# Mutational analysis of a minibinder against a DjlA N-terminal domain protein

The target is a bacterial protein containing a co-chaperone DjlA N-terminal domain, and the sequence used may represent one domain of it. The site is a mostly helical surface of mixed hydrophobic and polar residues, many of them acidic.

Target sequence: MMPTAIKLTQLRKSIRARDTMYLSELSVAERKTFLELAYSVMALNGSHKEQEKAIFESFTHECGMPSYQLKQQDDIDAVIKVLTRSEMKNRRIVIVELFGIVLADGEYCENEAAFMLKLASSFGIEEFELKRLQRWVEAMNDLVHEGFSLIMKD

Starting 91-residue minibinder: GGRSRRERRRELWRGLSAAERAIPFLAQRFRFYMAATADNFTEHDERVLRFKLEAMERLAKDIPNPSARRRFEALIAVLRRAFDELVAASR

All structures and binding effects are computed from modelled complexes, not measured. Each round mutates the baseline, meaning the best design so far. Mutated positions belong to the binder, and the residues they contact belong to the target.

## Round 1: A18Q, L59Y, F72V

Ala18 in helix 2 touches His48 and Gln51, Leu59 in helix 3 touches Gln51, and Phe72 in helix 4 rests on Phe148 and Met152. Computed binding goes down sharply. Gln18 moves to Lys49 and Tyr59 to Ala54, while Val72 keeps its partners. Thinner packing at 72 may contribute, but the mutations are not separated.

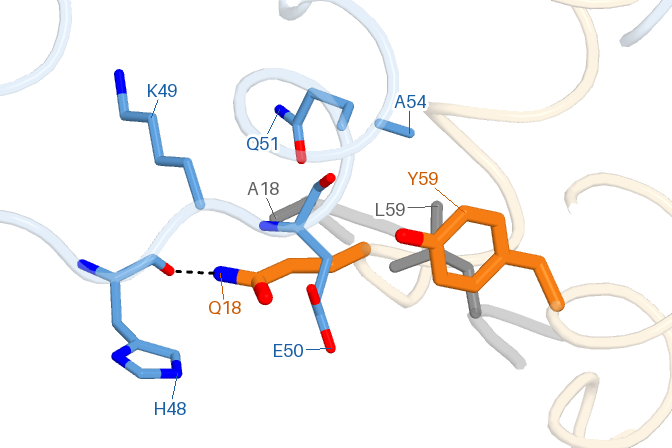
A18Q and L59Y near target His48, Lys49, Gln51 and Ala54, with old side chains gray, new ones orange and target residues blue. Here and below, any dashes link polar atoms that lie close in one sampled model; the text goes by what most predictions agree on, which may be fewer bonds.

## Round 2: R6E

Arg6 in helix 1 forms a salt bridge with Glu138. With the charge reversed, predicted binding is weaker. Glu6 has no lasting contact, probably because a carboxylate cannot pair with this acidic patch.

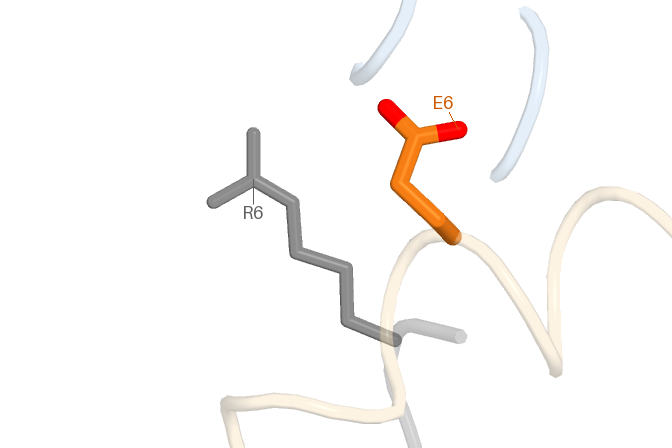
R6E, with the old binder superimposed on the new pose.

## Round 3: A18P, P24L, S67R

In helix 2, Ala18 touches His48 and Gln51, and Pro24 lies against Phe148; Ser67 in helix 4 grazes Asp154. The variant is a much better predicted binder and becomes the baseline. Pro18 retains Gln51, Leu24 retains Phe148, and Arg67 finds no stable partner. Leucine may cover the aromatic ring better and regularize the helix, although no single mutation can be credited.

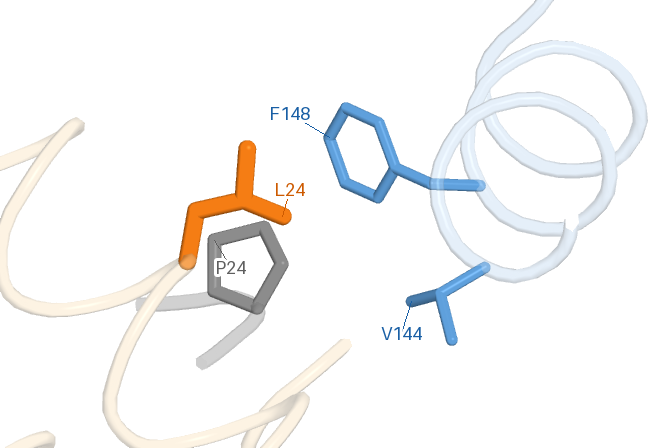
P24L beside target Val144 and Phe148.

## Round 4: R8K, F51N, K52Y

Arg8 in helix 1 pairs with Glu146. In helix 3, Phe51 lies across Glu57, Ser58 and His61, while Lys52 hydrogen-bonds to Ser58 and pairs with Glu62. The modelled interaction gets much weaker. Lys8 disengages, Asn51 bonds to Ser58 but leaves Glu57, and Tyr52 hydrogen-bonds to Glu62. These bonds apparently cannot replace the salt bridges and aromatic packing.

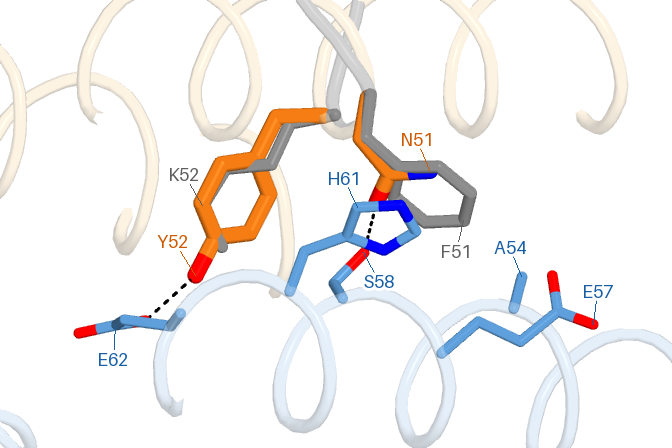
F51N and K52Y with target Glu57, Ser58, His61 and Glu62.

## Round 5: F32S

Phe32 in helix 2 contacts Met21. Computed binding is essentially unchanged, and the baseline stays. Serine still reaches Met21, suggesting that the ring adds little in this design.

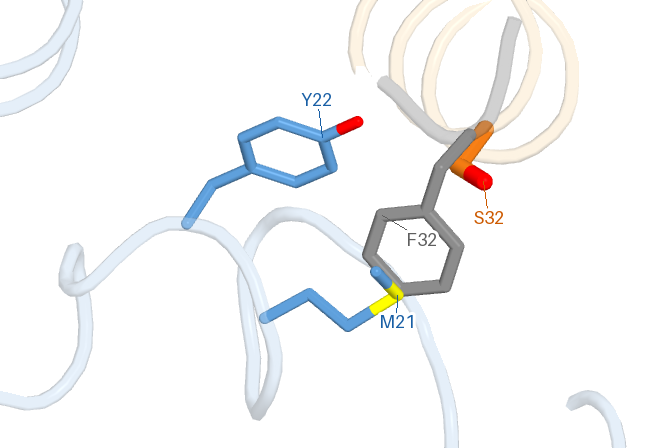
F32S near target Met21 and Tyr22.

## Round 6: R5Y

Arg5 in helix 1 leans on Asp142. Predicted binding stays about level, and the mutation is not kept. Tyr5 touches Asp142 and Glu146. The arginine has no salt bridge to lose, which may explain the tolerance.

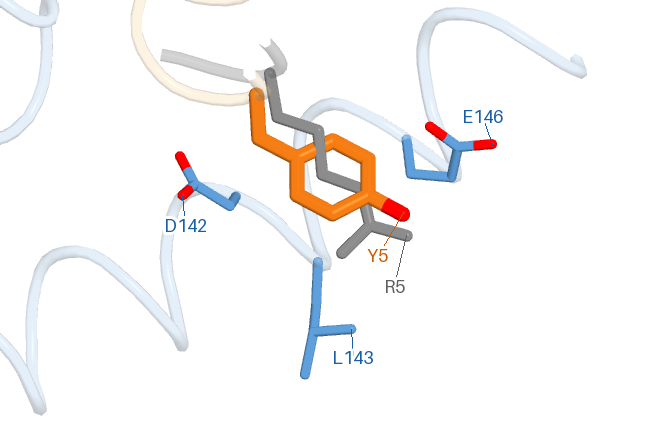
R5Y beside target Asp142 and Glu146.

## Round 7: R9Q, Q28V, K52H

Arg9 in helix 1 pairs with Asp142, touches His145 and bonds to the Leu103 backbone. Gln28 in helix 2 bonds to Asn141 and touches Val144, and Lys52 engages Ser58 and Glu62. The variant is expected to be a weaker binder. Gln9 and His52 make hydrogen bonds but no salt bridges, and Val28 keeps only Val144. Any of these losses could be responsible.

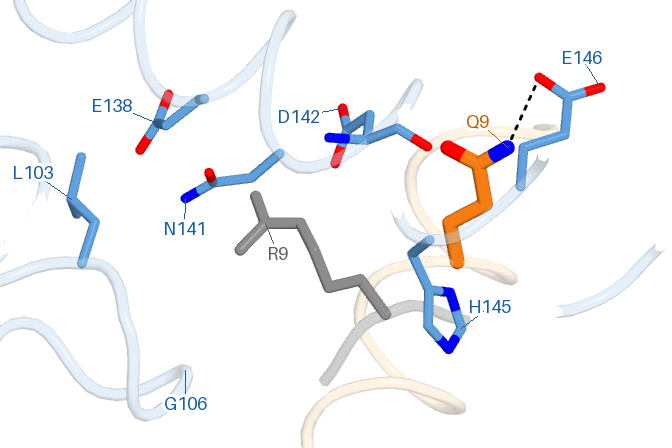
R9Q among target Leu103, Asp142, His145 and Glu146.

## Round 8: R6K, A19M, A89L

Arg6 pairs with Glu138, Ala19 in helix 2 brushes Gln51, and Ala89 in helix 4 has no regular partner. Computed binding goes down. Lys6 loses the salt bridge, Met19 only skims Glu50 and Gln51, and Leu89 adds no contact. Position 6 may need arginine's reach as well as its charge, though binder Asp62 also comes unfavorably close to target Glu50.

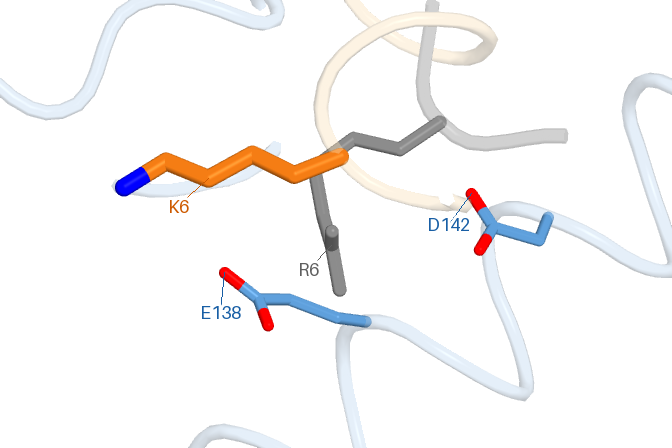
R6K with target Glu138 and Asp142.

## Round 9: R29V

Arg29 in helix 2 lies against Phe59 and forms salt bridges with Glu62 and Glu97. Valine gives a far poorer predicted binder. It holds none of these contacts, probably because it is too short, and its branched side chain also suits helices poorly.

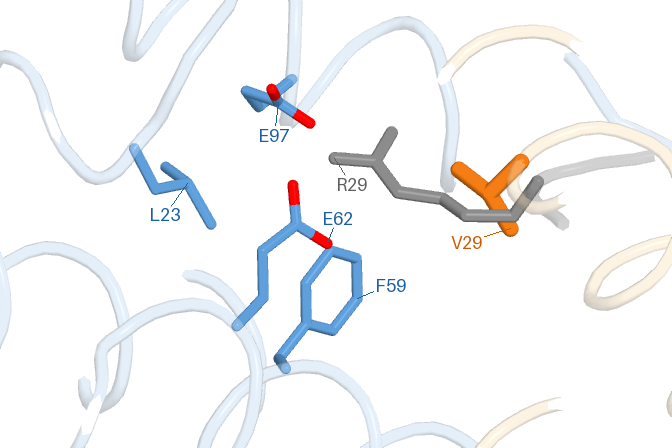
R29V near target Phe59, Glu62 and Glu97.

## Round 10: Y33R, T42D, K52Y

Tyr33 in helix 2 touches Glu62, loop residue Thr42 has no persistent contact, and Lys52 engages Ser58 and Glu62. Predicted binding is much weaker. The binder shifts, with Arg33 on Met21, Asp42 still free, and the salt bridges from binder positions 6 and 52 gone. Every replacement of Lys52 accompanies a decline, suggesting that its charge matters, but none is tested alone.

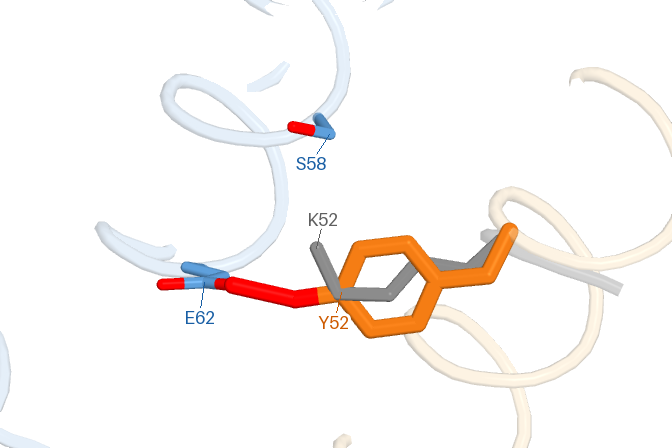
K52Y beside target Ser58 and Glu62.

## Round 11: F25L

Phe25 in helix 2 sits among Ile55, Phe59, Ile101 and Ala104. The modelled interaction gets weaker. Leucine reaches only Ile55 and Ala104, so it likely underfills this hydrophobic pocket.

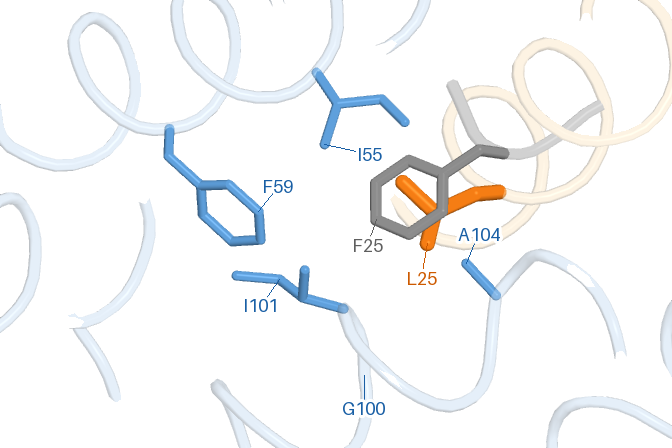
F25L among target Ile55, Phe59, Ile101 and Ala104.

## Round 12: R29F

The baseline's Arg29 contacts Phe59 and pairs with Glu62 and Glu97. Computed binding goes up, and R29F is carried forward. Phe29 gives up the salt bridges and settles against Phe59, Gly100 and Ile101, while binder Arg21 gains a salt bridge to Asp105. Together with R29V, this suggests that filling the space matters more than charge.

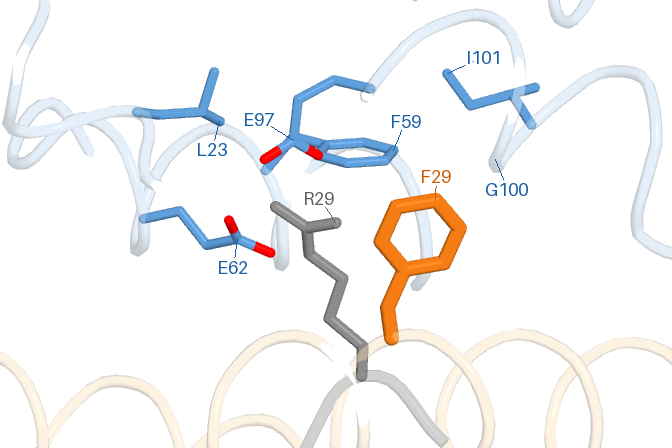
R29F with target Phe59, Glu62, Glu97, Gly100 and Ile101.

## Round 13: R31L

Arg31 in helix 2 lies along Val144 and Phe148. The mutant is a poorer predicted binder. Leu31 keeps the same partners, so local contacts do not explain the result. The cost may arise elsewhere, as binder Arg10 loses its salt bridge to Glu107.

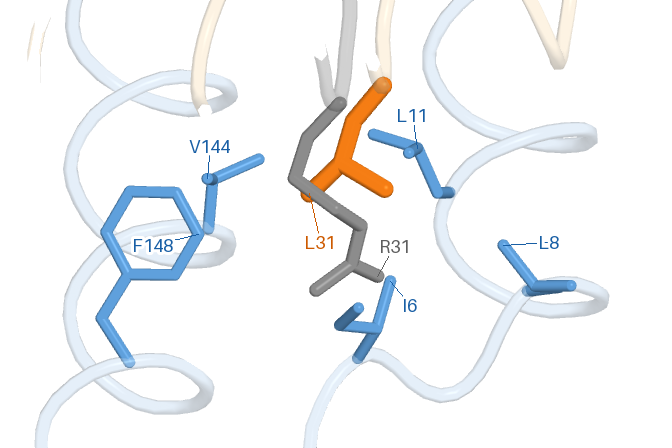
R31L near target Leu11, Val144 and Phe148.

## Round 14: F29R, R31L, A74R

Phe29 contacts Phe59, Gly100 and Ile101, Arg31 contacts Val144 and Phe148, and Ala74 in helix 4 grazes Ile151. The modelled interaction holds roughly steady, and the baseline is retained. Arg29 recovers its salt bridges, Leu31 additionally reaches Leu11 and Ile15, and Arg74 pairs with Asp154 and bonds to the backbones of Met152 and Lys153. Since earlier rounds disfavor the first two mutations, A74R may compensate, although it is not tested alone.

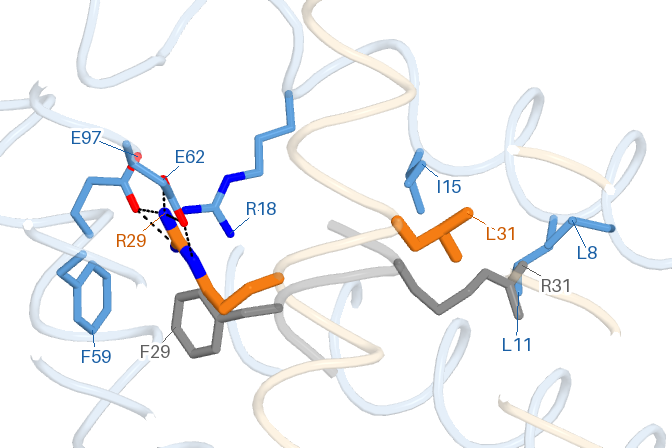
F29R and R31L with target Leu11, Ile15, Phe59, Glu62 and Glu97.

## Round 15: R6H, F32I, N40E

Arg6 touches Gly106 and pairs with Glu138, Phe32 contacts Met21 and Met140, and loop residue Asn40 brushes Arg18. Computed binding goes down steeply. The variant cannot be placed reliably, so its contacts are unknown. Removing Arg6 plausibly contributes, as in round 2.

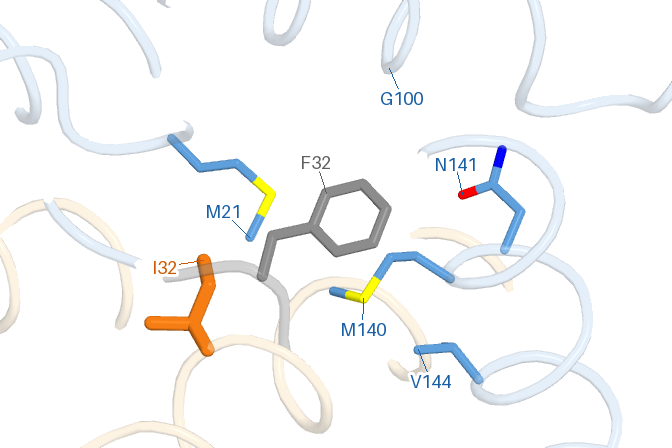
F32I near target Met21 and Met140, with the variant superimposed on the earlier design's pose.

## Round 16: F72H

Phe72 rests on Met152. With histidine, the design is expected to be a much weaker binder. His72 scarcely reaches Met152, and binder Arg71 loses its bond to that residue's backbone. A smaller, polar ring probably suits the methionine poorly and may unsettle helix 4.

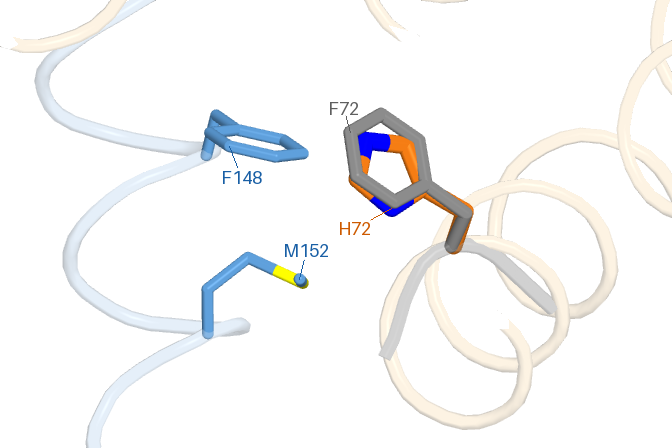
F72H beside target Phe148 and Met152.

## Round 17: R9S, F51K, L75F

Arg9 pairs with Glu138 and Asp142 and contacts Ala104 and His145. Phe51 covers Glu57, Ser58 and His61, and Leu75 in helix 4 meets Phe148, Ile151 and Met152. Predicted binding is far weaker, and no dependable binding mode emerges. Lost salt bridges, lost aromatic packing and crowding at 75 are all possible causes.

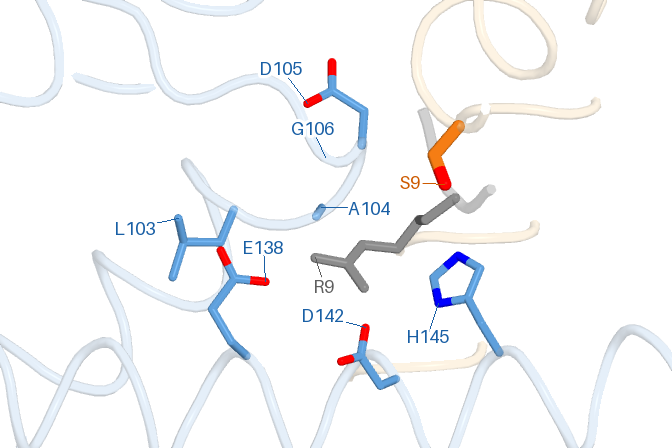
R9S near target Ala104, Glu138, Asp142 and His145, with the variant superimposed on the earlier design's pose.

## Final design: A18P, P24L, R29F, S67R

The best design carries the mutations of rounds 3 and 12. It is a much better predicted binder than the starting design, and its interface is modelled with confidence.

Final sequence: GGRSRRERRRELWRGLSPAERAILFLAQFFRFYMAATADNFTEHDERVLRFKLEAMERLAKDIPNPRARRRFEALIAVLRRAFDELVAASR

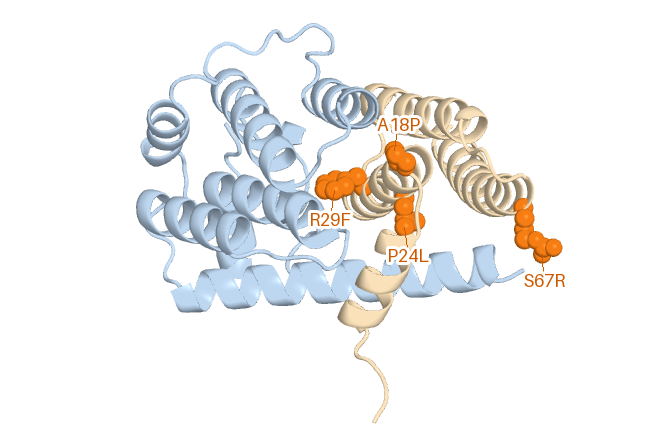
The final complex, with the target pale blue, the binder pale orange and the A18P, P24L, R29F and S67R side chains as orange spheres.

The predictions favor large aromatic residues at binder positions 25 and 29, filling the target pocket around Phe59 and Ile101. They also favor hydrophobic cover for target Phe148, Ile151 and Met152, supplied by binder Leu24, Phe72 and Leu75, although the gain with Leu24 is seen only alongside Pro18 and Arg67.

Around this core, they favor arginine at binder position 6, facing target Glu138, and at 31, for less clear reasons. Combined mutations also support keeping binder Arg9 and Lys52 opposite target carboxylates, and Phe51 against target His61. Binder positions 5 and 32 tolerate tyrosine and serine, respectively. The changes to avoid, according to the models, are an acidic residue at 6, smaller aliphatic side chains at 25 or 29, leucine alone at 31, and a polar ring at 72.